# Single edits to a helical minibinder against TTK

The target is a portion of TTK, a protein kinase of the spindle assembly checkpoint. The site is mostly helical, with hydrophobic side chains bordered by charged residues and loops. The binder has 63 residues and forms two helices.

Target sequence: MEAEDLSGRELTIDSIMNKVRDIKNKFKNEDLTDELSLNKVSADTTGTVNQIMMLANNPEDWLNFLIKLEKNSVPLNDALLNKLIGRYSQAIEALPPDKYGQNESFAQIQVRFAELKAIQEPDDARDYFQMARANCKKFAFVHISFAQFELSQGNFK

Starting binder sequence: SLSPAEIRAVALRQQKADYADLERAAQALMRSSDPERSARLFAQIRQYLNEIDELEEIRQAFS

All structures and outcomes here come from computer prediction, not from an assay. Each mutant is made from the current lead, the best design so far, and compared with it.

## 1. Mutant R59H

Introducing R59H into helix 2 lowers the binder's predicted affinity. Binder Arg59 forms salt bridges with target Glu30 and Asp34, despite lying near target Lys26. A shorter, mostly neutral histidine probably cannot replace them, but the mutant cannot be placed reliably enough to tell.

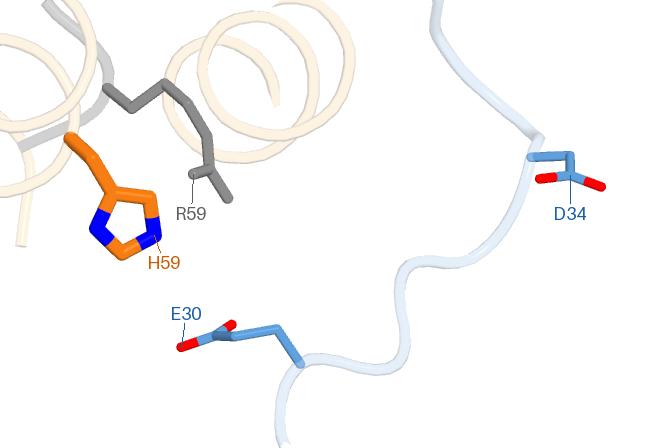
R59H near target Glu30 and Asp34, with the old side chain gray, the new one orange and target residues blue. Each close-up shows one of several predicted models, with close polar atoms joined by dashes; the description keeps to bonds found in a majority of the models.

## 2. Mutant E6W

E6W leaves the design a weaker predicted binder. In helix 1, Glu6 only grazes target Lys40 and Val41, whereas tryptophan rests against target Leu55. Binder Ile7, Ala9 and Gln14 all lose contacts, suggesting that accommodating the large ring costs more than it returns.

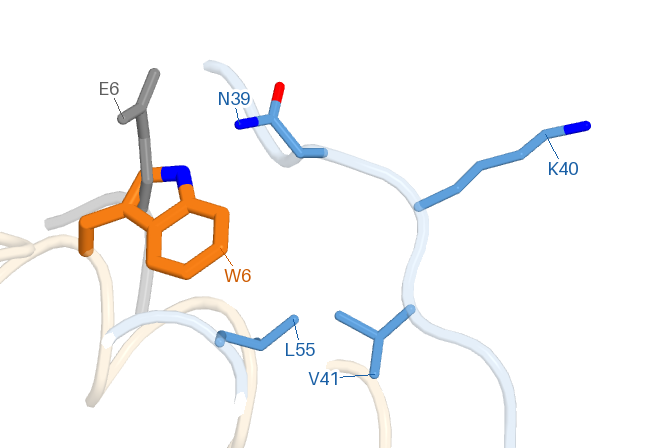
E6W with target Lys40, Val41 and Leu55.

## 3. Mutant R59E

The modelled interaction suffers with R59E. Glutamate pairs with target Lys26, but the bridges to target Glu30 and Asp34 disappear and the binder shifts position. Together with R59H, this suggests that reaching the acidic loop matters more than relieving repulsion from the lysine.

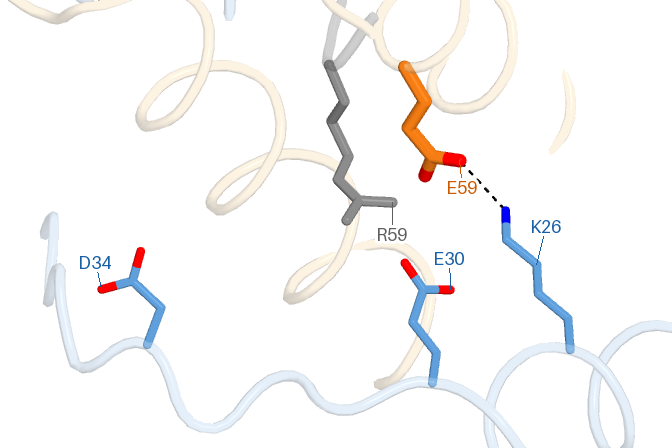
R59E with target Lys26, Glu30 and Asp34.

## 4. Mutant Q14A

Q14A leaves predicted affinity about as it is, and the edit is not kept. Gln14, in helix 1, hydrogen-bonds to the backbone of target Gly47, while alanine merely brushes target Ile52. That hydrogen bond appears to contribute little.

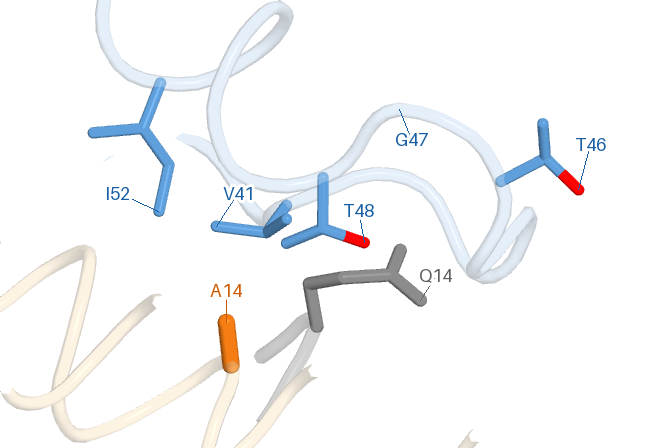
Q14A with target Gly47 and Ile52.

## 5. Mutant K16W

Versus the current lead, K16W is predicted to be the weaker binder. Lys16, in helix 1, lies against target Phe27 and pairs with target Asp31. Tryptophan keeps the Phe27 contact and reaches target Lys24 and Lys28, which apparently does not repay the lost salt bridge and binder Tyr19's lost contact with Phe27.

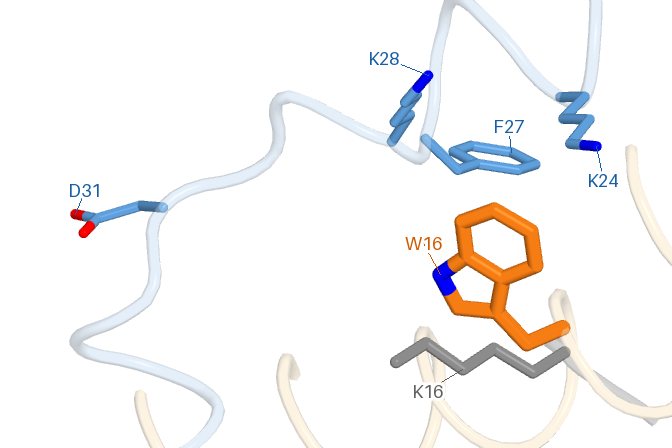
K16W with target Lys24, Phe27, Lys28 and Asp31.

## 6. Mutant L2Y

Introducing L2Y greatly increases predicted affinity, and this mutant becomes the current lead. Leu2, in the binder's N-terminal loop, touches target Leu55. Tyrosine spans target Val41 as well, and binder Val10 also comes against Leu55. The broad ring plausibly covers this hydrophobic patch more fully.

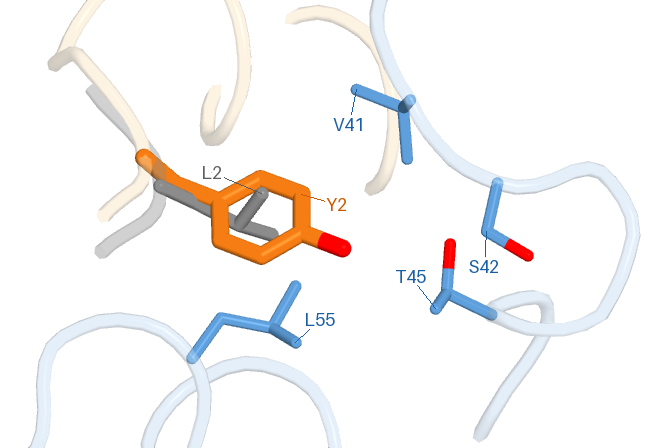
L2Y with target Val41 and Leu55.

## 7. Mutant L12V

L12V leaves the design a much weaker predicted binder. Leu12, in helix 1, sits against target Phe27, whereas valine only skims target Asp34. The shorter side chain seems unable to reach the ring, and its beta branch is also less suited to a helix.

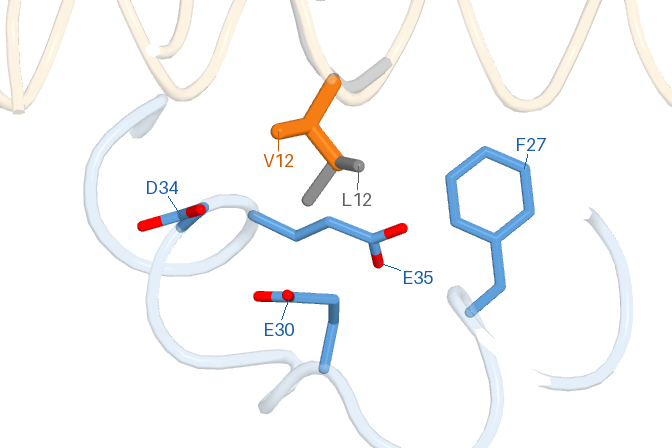
L12V with target Phe27 and Asp34.

## 8. Mutant R8E

The computed interaction suffers badly with R8E. In the current lead, Arg8 of helix 1 forms a salt bridge with target Asp34. Glutamate finds no lasting partner, the binder moves, and its Lys16 loses a bridge to target Glu35. Repulsion from this acidic loop is a likely cause.

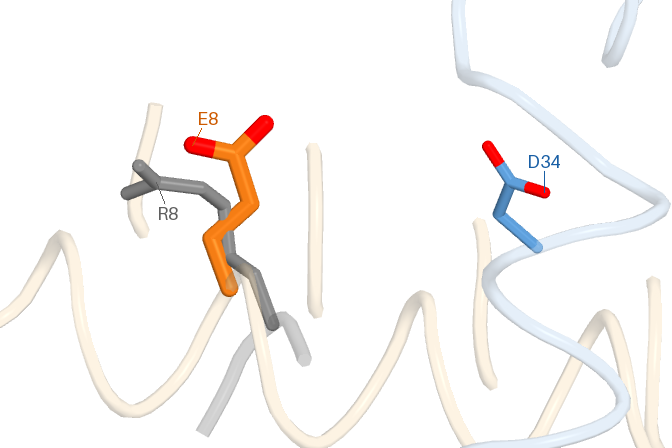
R8E with target Asp34.

## 9. Mutant L22M

L22M weakens predicted affinity. Both side chains contact target Val20 from helix 1, so the local contacts do not explain the result. Farther away, binder Phe42 and Arg46 lose their hold on target Ala3 to Asp5, although other contacts form.

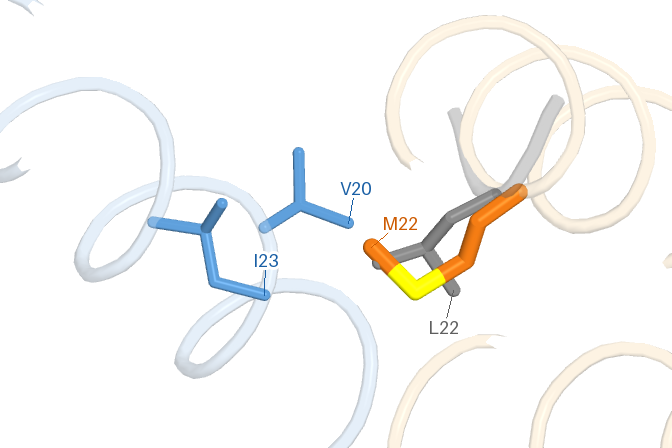
L22M with target Val20 and Ile23.

## 10. Mutant Y2I

Against the current lead, Y2I is expected to bind far more weakly. Isoleucine retains target Leu55 but exchanges target Val41 for Ala56, and helix 2 loses contacts with the target's N-terminal strand. Hydrophobic character alone seems insufficient at binder position 2.

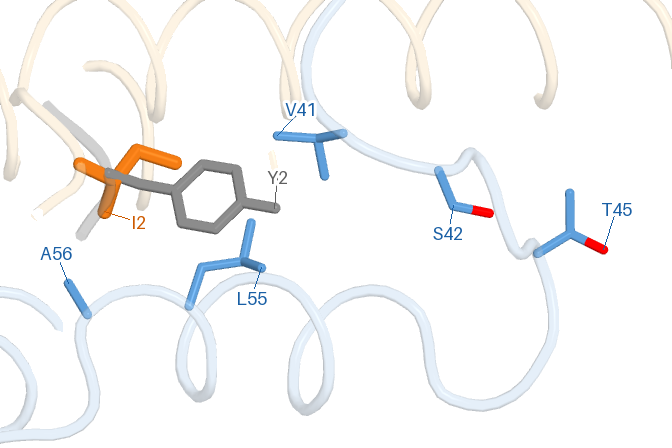
Y2I with target Val41, Leu55 and Ala56.

## 11. Mutant I52E

Introducing I52E into helix 2 sharply decreases predicted affinity. Glutamate still touches target Ile23, as isoleucine does, and adds a salt bridge to target Lys26. The cost of stripping water from a charge beside a hydrophobic residue may outweigh that gain. Binder Asn50 also loses its hydrogen bond to target Lys83.

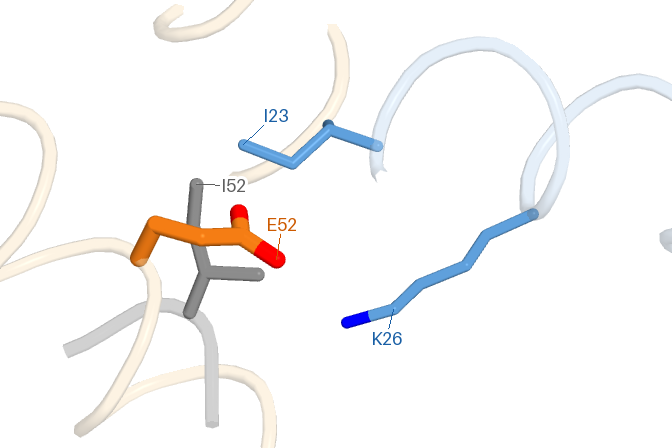
I52E with target Ile23 and Lys26.

## 12. Mutant E56G

E56G makes the design a weaker binder in the prediction. Glu56, in helix 2, forms a salt bridge with target Lys26, while glycine makes no persistent contact. Both the missing charge and glycine's tendency to loosen helices could contribute.

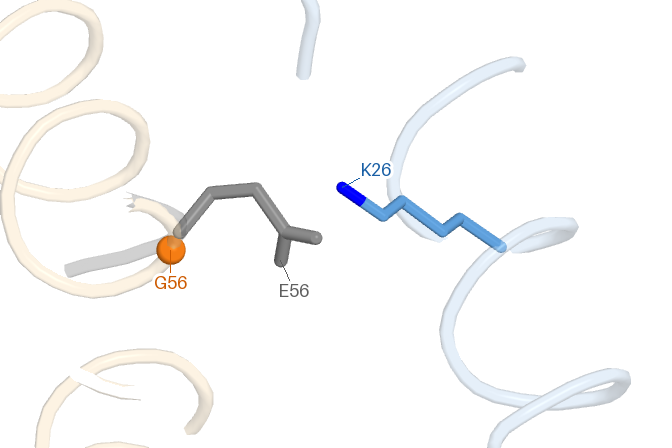
E56G with target Lys26.

## 13. Mutant R13I

The modelled interaction benefits from R13I, which joins L2Y in the current lead. Arg13, in helix 1, touches target Leu38 and Thr46 and hydrogen-bonds to target Thr45. Isoleucine instead nestles against target Leu32 and Thr45. A compact nonpolar group may suit this spot better, though neighbouring contacts rearrange too.

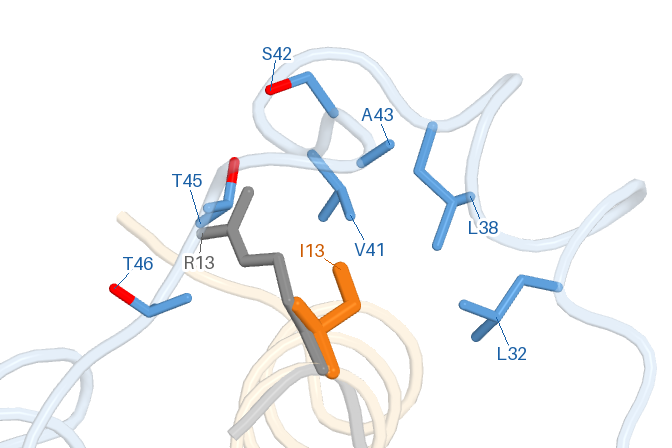
R13I with target Leu32, Leu38, Thr45 and Thr46.

## 14. Mutant E57I

E57I improves predicted affinity and is carried forward. Glu57, in helix 2, lies against target Phe65, Leu69 and Asn72, hydrogen-bonding to the last. Isoleucine gives up that bond but keeps these neighbours and adds target Lys68, while binder Glu54 gains a salt bridge to target Lys83. This partly hydrophobic surface appears to prefer a nonpolar partner.

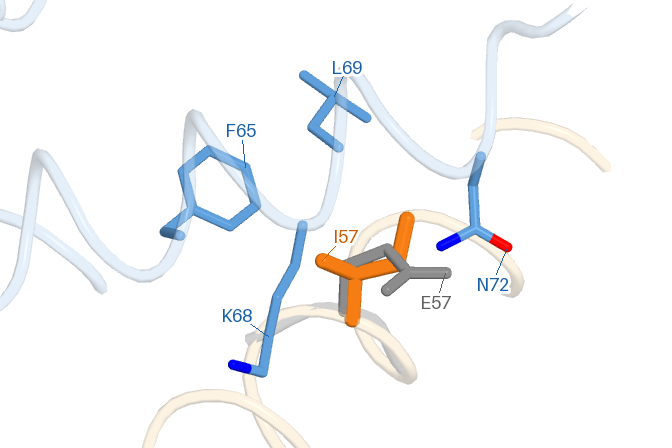
E57I with target Phe65, Lys68, Leu69 and Asn72.

## 15. Mutant A61R

Compared with the current lead, A61R is predicted to be much the weaker binder. Near the end of helix 2, Ala61 fits against target Asn64 and Phe65, with a backbone hydrogen bond to Asn64. Arginine gains a salt bridge to target Asp61 but loses that bond and the Phe65 contact, suggesting that close approach needs a small residue.

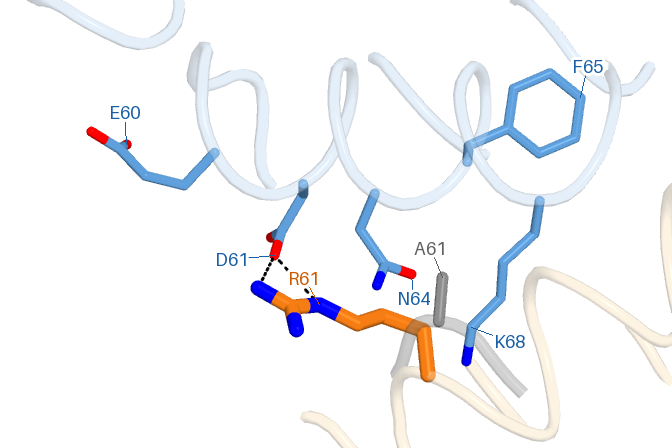
A61R with target Asp61, Asn64 and Phe65.

## 16. Mutant Q14V

Introducing Q14V greatly reduces predicted affinity. Binder Gln14 now rests on target Thr48, but the mutant has no dependable placement from which to read contacts. Since alanine is tolerated in the starting design, valine's beta branch may be at fault, although the surrounding sequence has also changed.

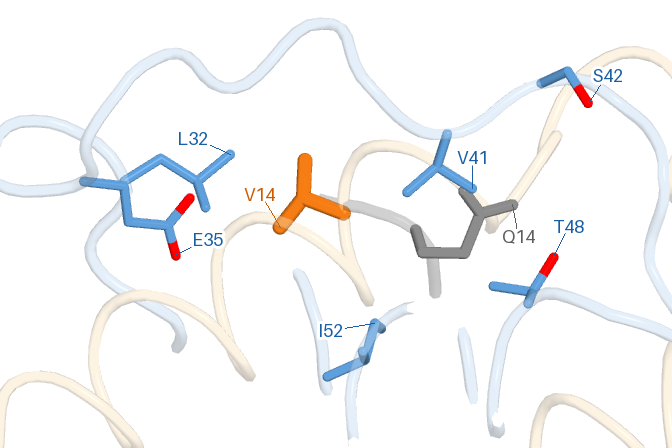
Q14V laid onto the current lead's pose, with target Val41, Thr48 and Ile52.

## 17. Mutant Y2M

Y2M leaves the design a weaker predicted binder. Methionine keeps tyrosine's contact with target Leu55 and adds target Leu38, but binder Val10 parts from Leu55. A flexible chain may support this patch less well than a rigid ring.

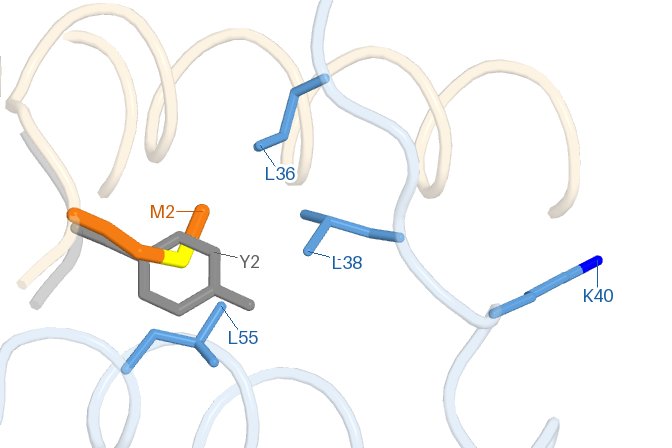
Y2M with target Leu38 and Leu55.

## 18. Mutant Y2F

The computed interaction is essentially unaffected by Y2F, so the current lead retains tyrosine. Phenylalanine preserves the contact with target Leu55 and also touches target Lys40. Given the poorer results for leucine, isoleucine and methionine, the aromatic ring appears to matter and the hydroxyl appears dispensable.

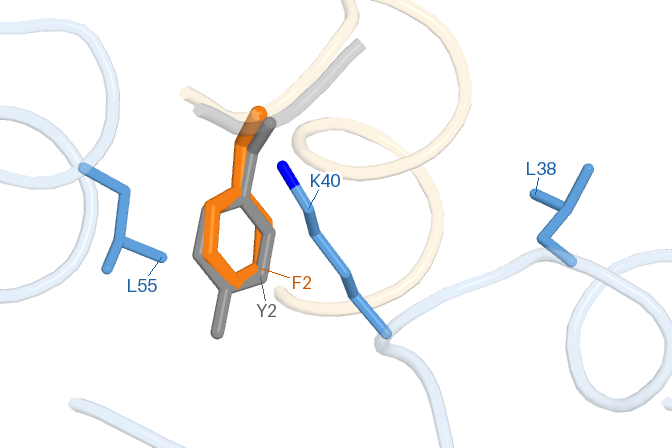
Y2F with target Lys40 and Leu55.

## 19. Mutant F42Y

F42Y leaves predicted affinity roughly as it is and is not adopted. Either ring reaches from helix 2 to target Ala3, Leu11 and Ile16. The added hydroxyl seems to be accommodated without offering an advantage.

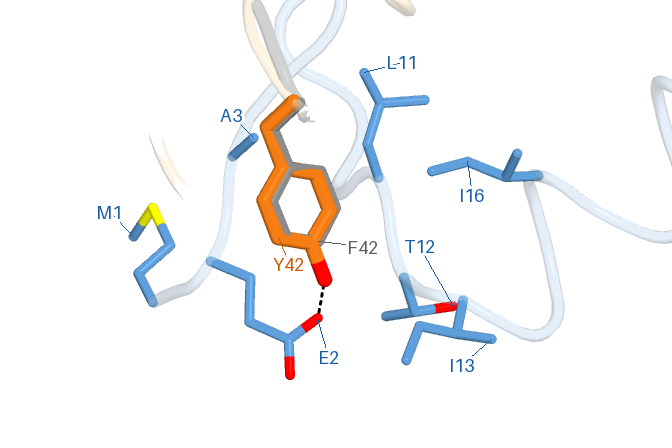
F42Y with target Ala3, Leu11 and Ile16.

## The best design

The best design combines L2Y, R13I and E57I. It is predicted to bind far better than the starting design, and its interface is modelled with confidence. In this complex, binder Tyr2 rests on target Leu55 and binder Ile13 on target Glu35, so some contacts seen when those edits first appear do not persist.

Final binder sequence: SYSPAEIRAVALIQQKADYADLERAAQALMRSSDPERSARLFAQIRQYLNEIDELEIIRQAFS

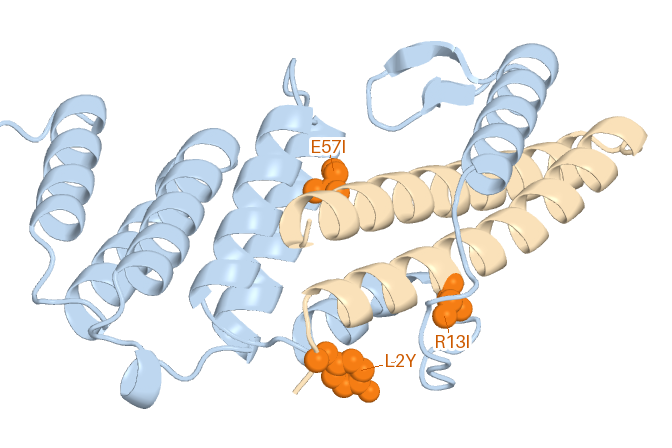
The final complex, with the target pale blue, the binder pale orange and side chains that differ from the start as orange spheres.

## What this target wants from a binder

The predictions favor broad nonpolar contact along both binder helices. At the N-terminal end, they favor an aromatic ring at position 2 against target Leu55, leucine at 12 against target Phe27, isoleucine over arginine at 13, and leucine over methionine at 22. On helix 2, they favor isoleucine at 52 against target Ile23, isoleucine at 57 against target Phe65 and Leu69, and a small residue at 61. Position 42 accepts phenylalanine or tyrosine. Binder Tyr19, Glu54, Ile58 and Phe62 also engage the target extensively, but their preferences are untested.

Charge is favored where it complements the target: arginine at binder positions 8 and 59 and lysine at 16 near the acidic loop, and glutamate at 56 opposite target Lys26.

The predictions disfavor acidic residues facing that loop, tryptophan at binder positions 6 and 16, valine at 12 and 14, and glycine at 56. They also argue against valuing a new salt bridge for its own sake: those gained at positions 52, 59 and 61 all accompany weaker predicted binding.